# Nanobody mutations against a nonstructural protein

Target, a nonstructural protein or one domain of it: MIYKIYSVKDAVAGQFSEPRIFMNEGLAVRWFKNLCEKSEIASDLSLYYLGEYDLESGAISSAPEFVMNGILEVAK

Starting nanobody (both chains numbered sequentially): QVQLVESGGGLVQAGGSLRLSCAASGFTLSKMQNAWYRQAPGKEREWVAAITAREAYIKYADSVKGRFTISRDNAKNTVYLQMNSLKPEDTAVYYCYVSNNDQYWGQGTQVTVSA

Co-folded model of the target and the binder:
Amino acid sequence: MIYKIYSVKDAVAGQFSEPRIFMNEGLAVRWFKNLCEKSEIASDLSLYYLGEYDLESGAISSAPEFVMNGILEVAK
Amino acid sequence: QVQLVESGGGLVQAGGSLRLSCAASGFTLSKMQNAWYRQAPGKEREWVAAITAREAYIKYADSVKGRFTISRDNAKNTVYLQMNSLKPEDTAVYYCYVSNNDQYWGQGTQVTVSA
Repeated sequence: MIYKIYSVKDAVAGQFSEPRIFMNEGLAVRWFKNLCEKSEIASDLSLYYLGEYDLESGAISSAPEFVMNGILEVAK
Repeated sequence: QVQLVESGGGLVQAGGSLRLSCAASGFTLSKMQNAWYRQAPGKEREWVAAITAREAYIKYADSVKGRFTISRDNAKNTVYLQMNSLKPEDTAVYYCYVSNNDQYWGQGTQVTVSA
């Protein structure tokens, strides 16, 4: 079983949050949208895919890729 | 070198359809957030639609929901805006916008919808 690894980048801090795993990208996106609806700094946040985690082998792969900004309708 | 080239604008009667294209060179659109903005004369530029990297999420402004569709052809590195059921109030210059860490704007393409 493969889980997908995600993190939130804070552009002001220049740092990624603690990683979280999800069964699929749709769940990660839903979580991130909910986080941003409650956040005063949503405009500084972006979601990144980091890689995959194999629950059977314990293997982790790393392939960081940008997914989306915290607020889609605001130009940076 | 980075370039965004918009096309597909023009004059159309109300109720008609247009398809805007934004072809990119110098970067990969599927790894960025792509959006369309528009600006009518005397008005501020407004957001119309966005498609995220990896096609993870698509969002529309309320004024265009159900009439406009944003899409991306990754093989052609091109983002599209299909505009159906056009209204005179859709008249504007439409701009392609892409972002991740950096941001880039297209030159704009004029859309004019006559009554």

All structures and binding changes described here were predicted by computation, and none was observed experimentally.

## A50Y/Y57H

The A50Y/Y57H mutant was expected to be a stronger binder than the starting design. In CDR2, A50 had touched only target L72, whereas tyrosine lay against target M68, L72 and E73 and donated a hydrogen bond to E73. Y57 had contacted target V29, K33, M68 and L72, with a hydrogen bond to K33, and the smaller histidine rested on target E25 and V29 instead. Binder T52 also gained contact with target V67. The new tyrosine may have taken over the hydrophobic surface that Y57 vacated, although this mutant could not separate the two effects. It became the reference.

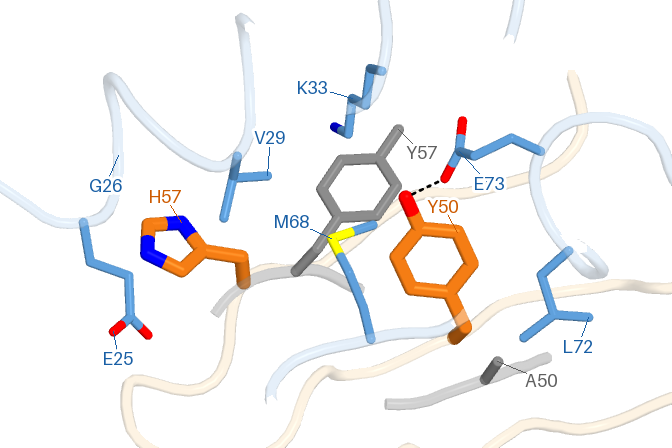
A50Y and Y57H near target E25, V29, K33, M68, L72 and E73, with old side chains in gray, new ones in orange and target residues in blue. Throughout, dashed lines are the polar contacts of just the one model drawn; some don't hold up in repeat predictions, and the text doesn't count them.

## I58L/N100D

With I58L/N100D, the nanobody was expected to bind about as well as the reference. I58 in CDR2 had no persistent target contact, and leucine only grazed target K33. In CDR3, aspartate lay against target F66 just as the similarly shaped N100 had. Neither mutation was kept.

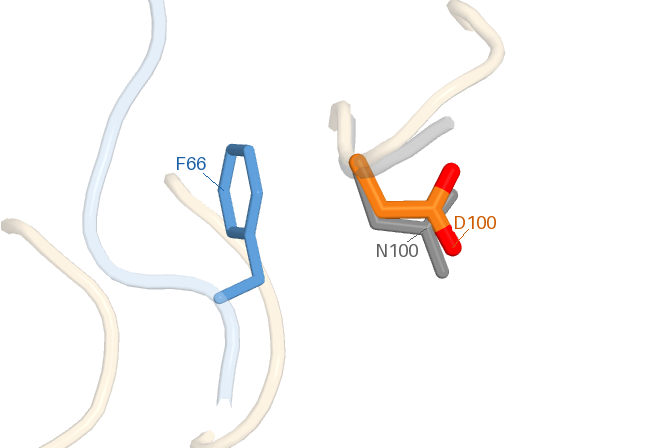
N100D beside target F66.

## K59P

K59P was expected to make a much weaker binder and was discarded. K59 in CDR2 had formed a salt bridge with E73 on a target helix, and without it no reliable complex could be modelled. Proline removes both the positive charge and a backbone hydrogen-bond donor, so the cause could have been the lost ion pair, a distorted nanobody backbone or both.

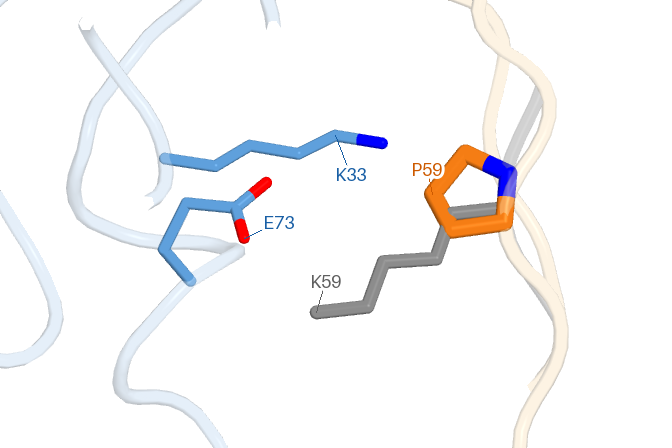
K59P laid onto the reference pose, with target K33 and E73.

## T28P

For T28P, no appreciable change in binding was expected. Neither threonine nor proline at this CDR1 position made lasting contact with the target, consistent with a site outside the interface. The reference was retained.

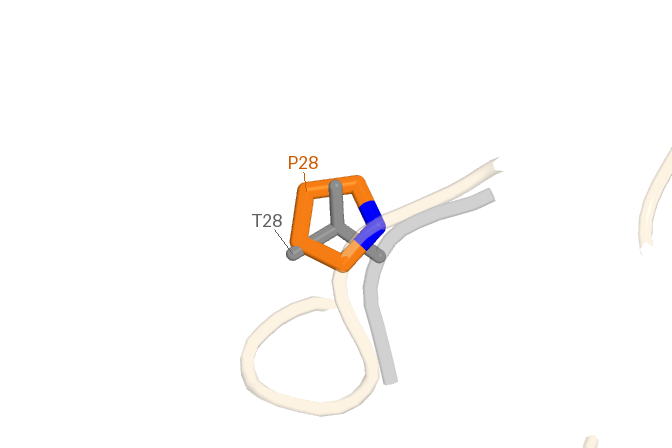
T28P, with no target residue close enough to be drawn.

## R54S

The R54S mutant was expected to be a far weaker binder. R54 in CDR2 had formed salt bridges with target E25 and E65 and lain against target Y49, despite the nearby positive charge of target K4. Serine is too short and lacks the charge to link the two carboxylates, which probably explains why the mutant had no dependable binding pose. Arginine was kept.

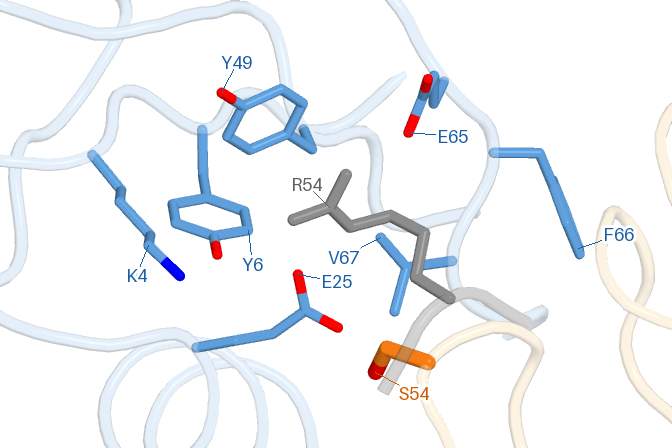
R54S laid onto the reference pose, with target residues including E25, Y49 and E65.

## S99I

A stronger binder was expected from S99I. This CDR3 mutation exchanged a hydrogen bond to target N69 for packing against the same residue, and binder A35 gained contact with target L72. A hydrogen bond that competes with water can be worth little, so burying a larger nonpolar side chain may have been the better trade. S99I was added to the reference.

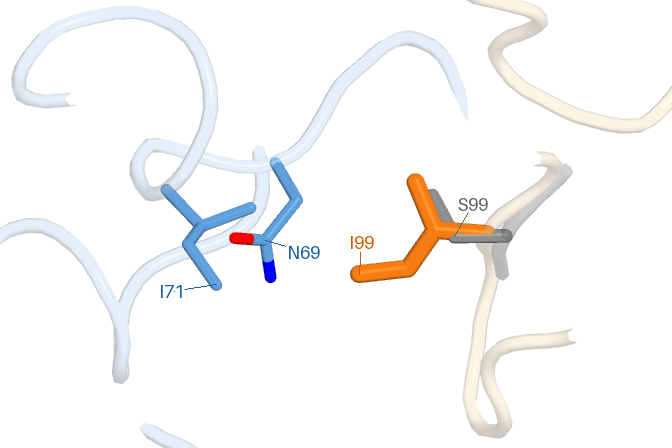
S99I beside target N69 and I71.

## Y97K/N100V

Y97K/N100V was expected to be a much weaker binder than the updated reference. In CDR3, Y97 had rested on target L72, but lysine found no stable partner, while valine preserved the contact of N100 with target F66. Binder I99 picked up L72 as binder Q33 and A35 lost it, and binder N101 lost its hydrogen bond to target Y48. Replacing an aromatic ring with a charge beside the target leucine was a plausible cause, though valine could have contributed. The mutant was set aside.

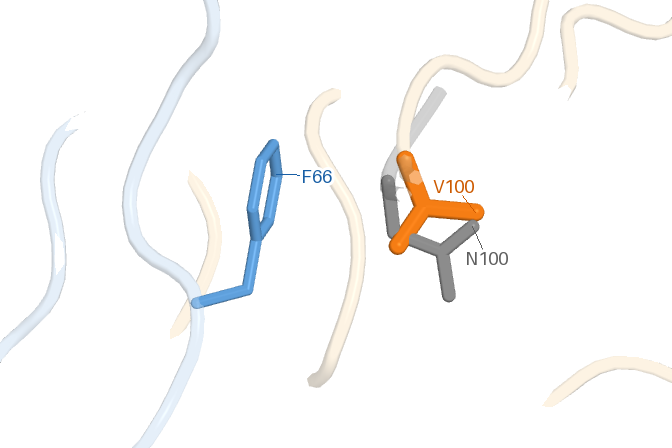
N100V beside target F66.

## A35L/Y97I

Combining A35L with Y97I also gave what was expected to be a far weaker binder. Leucine at the end of CDR1 still touched target L72, as A35 had, but isoleucine did not reproduce the contact of Y97 with that residue. Three other binder contacts disappeared: Q33 with target L72, Y50 with target E73 and N100 with target F66. Both new side chains were hydrophobic, suggesting that shape mattered around L72 as well as nonpolar character. Neither was carried forward.

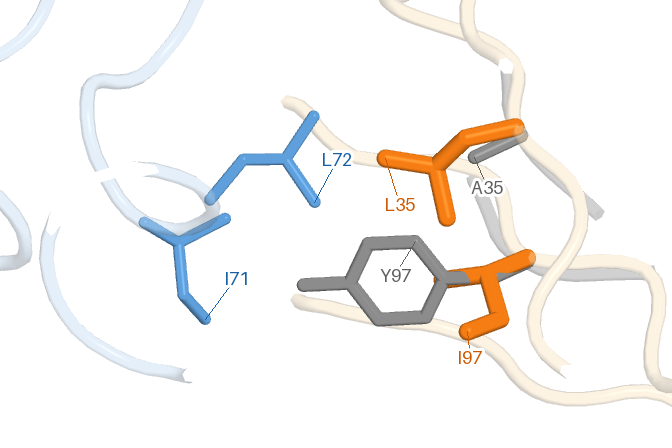
A35L and Y97I near target I71 and L72.

## T28P/A56G

The T28P/A56G mutant was expected to be a stronger binder and became the reference. Neither position held a steady target contact before or after mutation, so the contacts did not explain the gain. Glycine may have let the CDR2 turn adopt a more favorable backbone conformation. T28P alone had been neutral in an earlier reference, which hinted at a role for A56G, but that mutation was never tested by itself.

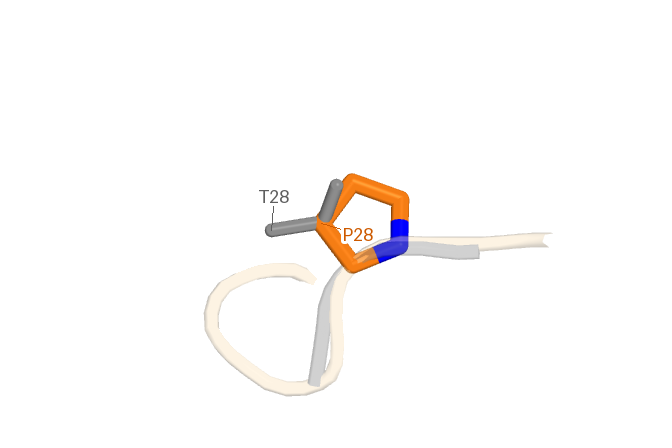
T28P, shown without target residues because none lies close enough.

## Y50G/E55V

For Y50G/E55V, the expectation was a much weaker binder. Glycine lost all the contacts of Y50 with target M68, L72 and E73. Nearby in CDR2, valine touched target E25 as E55 had, but gave up both a salt bridge to target K4 and an unfavorable pairing of charges with E25. Binder W47 and N101 lost hydrogen bonds to target K76 and Y48, respectively, and binder K59 came near the like-charged target K33. The gap left by the tyrosine seemed the likelier cause, and the reference stood.

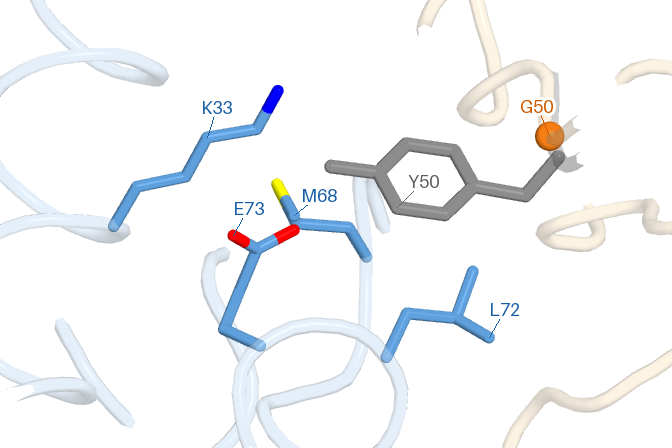
Y50G with target K33, M68, L72 and E73.

## R54Y/Y97R

R54Y/Y97R was expected to yield a far weaker binder and was not kept. No credible complex was obtained. Tyrosine could not supply the salt bridges of R54 to target E25 and E65, and arginine put a charge where Y97 had met the nonpolar target L72. Either change might have been sufficient.

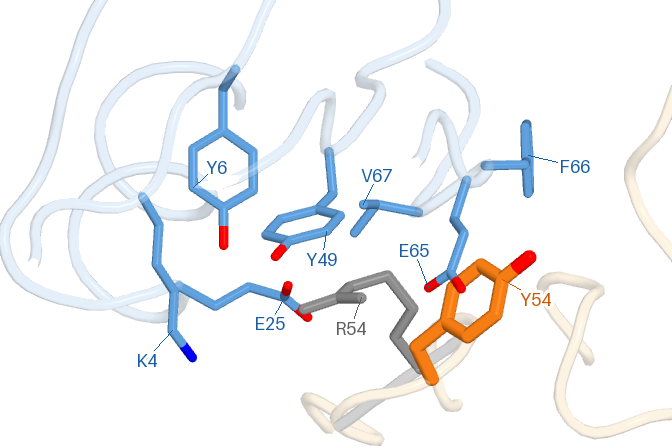
R54Y laid onto the reference pose, with target residues including E25, Y49 and E65.

## Y50L/N100R

The nanobody carrying Y50L/N100R was expected to be much the weaker binder when compared with the reference. Leucine retained contact with target L72 but lost target M68 and E73, including the hydrogen bond made by Y50. Arginine still lay against target F66, like N100. Binder W47 also lost target L72, and binder N101 no longer bonded to target Y48. Leucine appeared to replace only part of the tyrosine, although a cost from arginine could not be excluded. Both mutations were dropped.

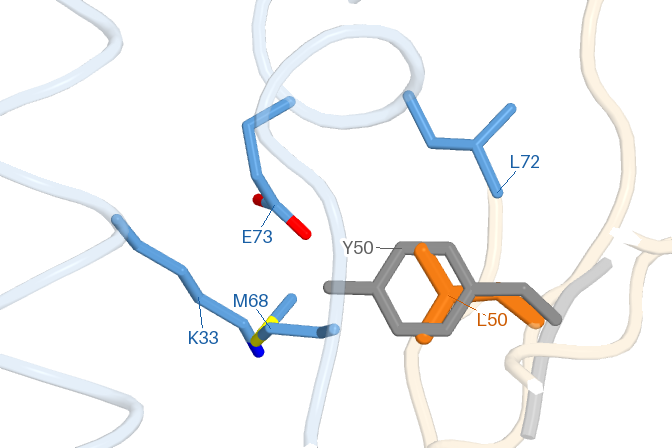
Y50L with target K33, M68, L72 and E73.

## Y50A

Reverting a single residue with Y50A was expected to give a weaker binder. Alanine only brushed target L72 and reached neither target M68 nor E73, and the backbone hydrogen bond between binder W47 and target K76 was lost. This isolated the value of Y50 in the reference, probably because its ring covered two hydrophobic residues while its hydroxyl bonded to the glutamate. Tyrosine was retained.

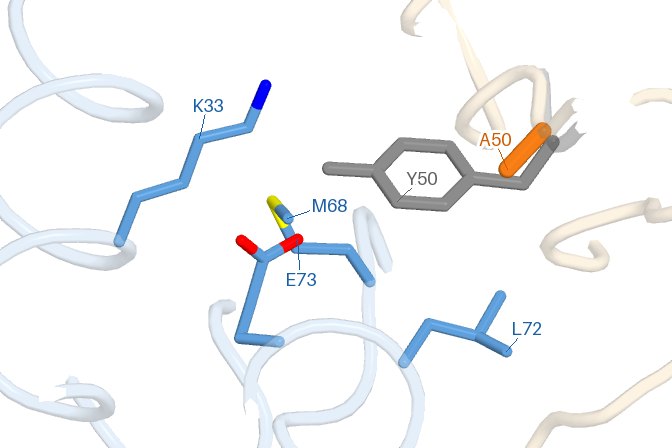
Y50A with target K33, M68, L72 and E73.

## A35S

A35S, which added just one hydroxyl group, was expected to be a far weaker binder. The contact of A35 with target L72 became marginal, and binder W47 again lost its backbone hydrogen bond to target K76. A polar group may have been costly to bury beside the leucine. Together with A35L/Y97I, this suggested a site suited to a small nonpolar residue, and alanine stayed.

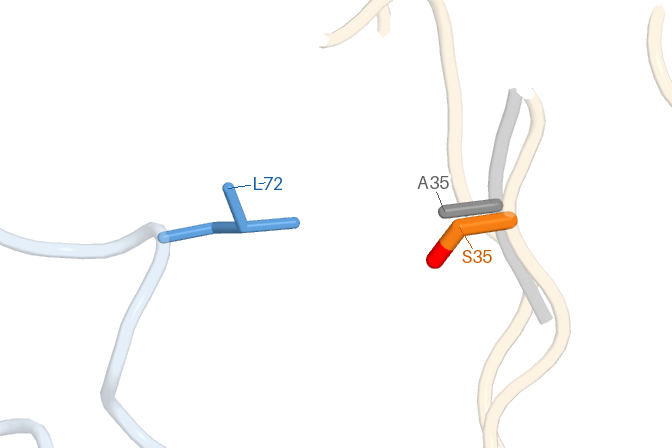
A35S beside target L72.

## T52R/R54E

A much weaker binder was expected from T52R/R54E, and the reference was unchanged. The mutant could not be placed on the target with confidence. Glutamate put a negative charge where R54 had bridged target E25 and E65, presumably turning attraction into repulsion. The arginine introduced at 52 did not compensate and may have crowded the site where T52 had fitted against target V67 and M68.

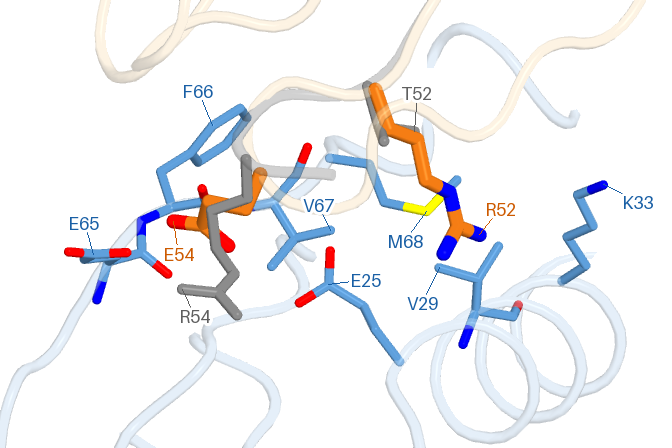
T52R and R54E laid onto the reference pose, with target residues including E25, E65, V67 and M68.

## A53S/R54K

The conservative pair A53S/R54K was expected to produce a far weaker binder. Serine kept the CDR2 contacts of A53 with target F66 and V67, including the backbone hydrogen bond to V67, and added a hydrogen bond to the F66 backbone. Lysine still touched target E25, Y49 and E65, but formed a salt bridge only with E65. Its single amino group may have been unable to span two carboxylates as the broad guanidinium of arginine did, though serine could also have carried a penalty. The pair was rejected.

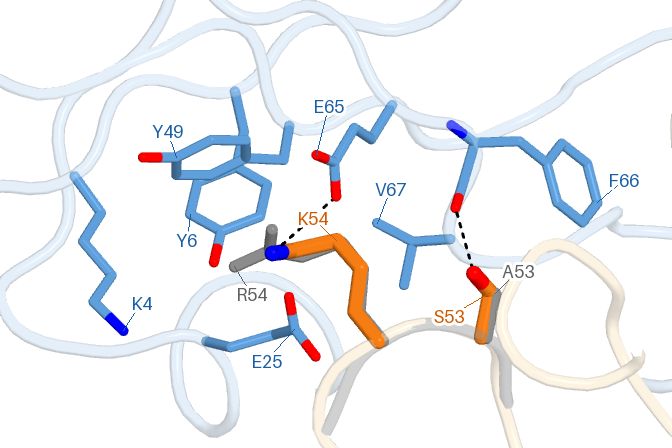
A53S and R54K with target residues including E25, Y49, E65, F66 and V67.

## A53K/N101S

With A53K/N101S, the design was expected to be a much weaker binder, and it was not adopted. Its binding pose was too uncertain to interpret. A53 had sat directly against the target strand at F66 and V67, where a long charged side chain might not fit. In CDR3, the shorter serine might also have failed to maintain the hydrogen bond from N101 to target Y48.

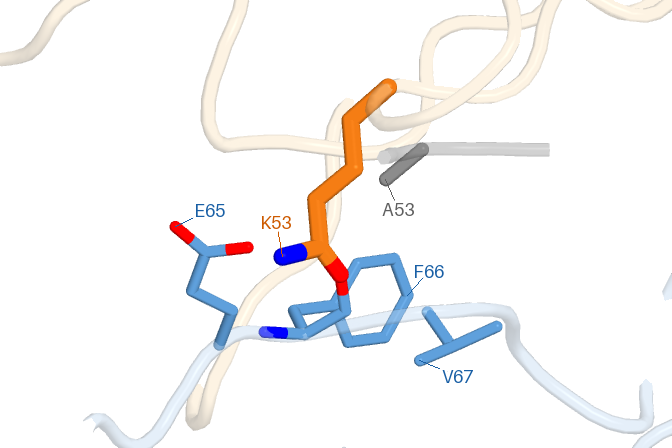
A53K near target E65, F66 and V67.

## E55L

E55L was expected to be neither a stronger nor a weaker binder. Leucine maintained contact with target E25 and lost the salt bridge to target K4. It also removed the like-charge pairing with E25, and binder R54 was no longer close to K4, so losses and gains may have cancelled. The reference was kept, and this tolerance supported Y50G as the main liability in Y50G/E55V.

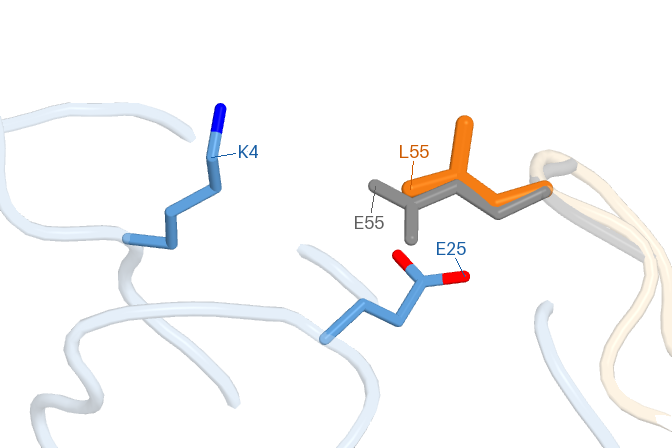
E55L with target K4 and E25.

## R54I/Q103W

The R54I/Q103W mutant was expected to be a far weaker binder and was discarded. No trustworthy pose emerged. Isoleucine could not pair with target E25 or E65 as R54 had, while tryptophan added bulk at a CDR3 position that had only skimmed target I71. The outcome matched every other replacement of R54, but the effect of tryptophan remained unresolved.

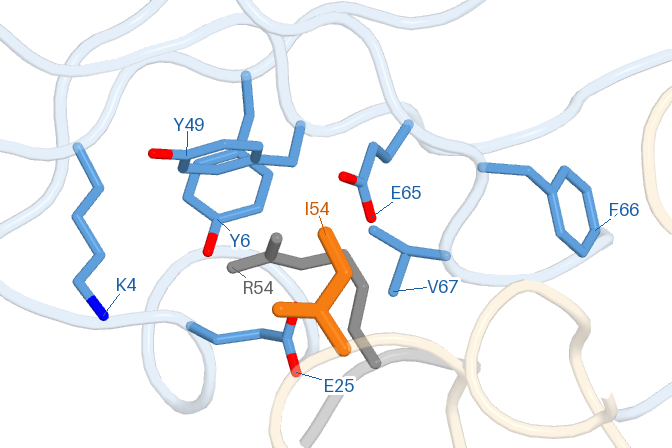
R54I with target residues including E25, Y49 and E65.

## The T28P/A50Y/A56G/Y57H/S99I design

The best design carried these five mutations. It had a confidently predicted interface and was expected to be a much stronger binder than the starting nanobody.

Final sequence: QVQLVESGGGLVQAGGSLRLSCAASGFPLSKMQNAWYRQAPGKEREWVAYITAREGHIKYADSVKGRFTISRDNAKNTVYLQMNSLKPEDTAVYYCYVINNDQYWGQGTQVTVSA

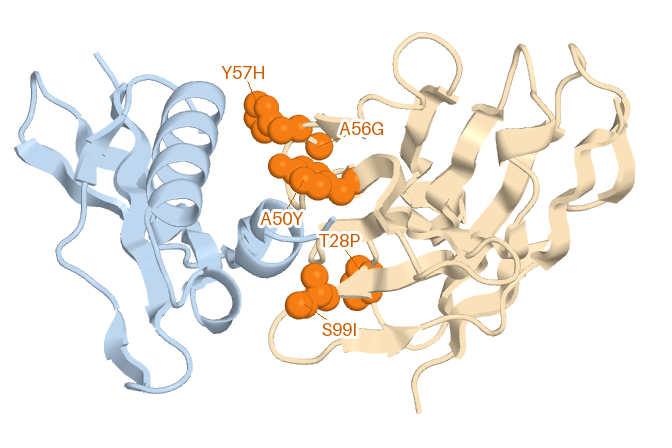
The final complex, with the target in pale blue, the binder in pale orange and the side chains that differ from the start as orange spheres.

The predictions favored a nanobody that enclosed target L72 with binder Q33, A35, Y37, W47, Y50 and Y97. Position 35 suited a small nonpolar side chain, and position 50 suited a tyrosine that also reached target M68 and E73. Along the adjoining target strand, binder T52 and A53 lay against V67, with A53 pairing to its backbone, and isoleucine was preferred to serine at binder position 99, against target N69. The target's acidic residues were best met by arginine at binder position 54, spanning E25 and E65, and by lysine at 59, paired with E73.

The predictions tolerated proline at binder position 28, leucine at 55, and leucine at 58 together with aspartate at 100. They argued against replacing R54, shrinking Y50, making A35 polar or placing proline at 59. Enlarging A35, T52 or A53 and replacing Y97 were also disfavored, although those mutations were tested only alongside others.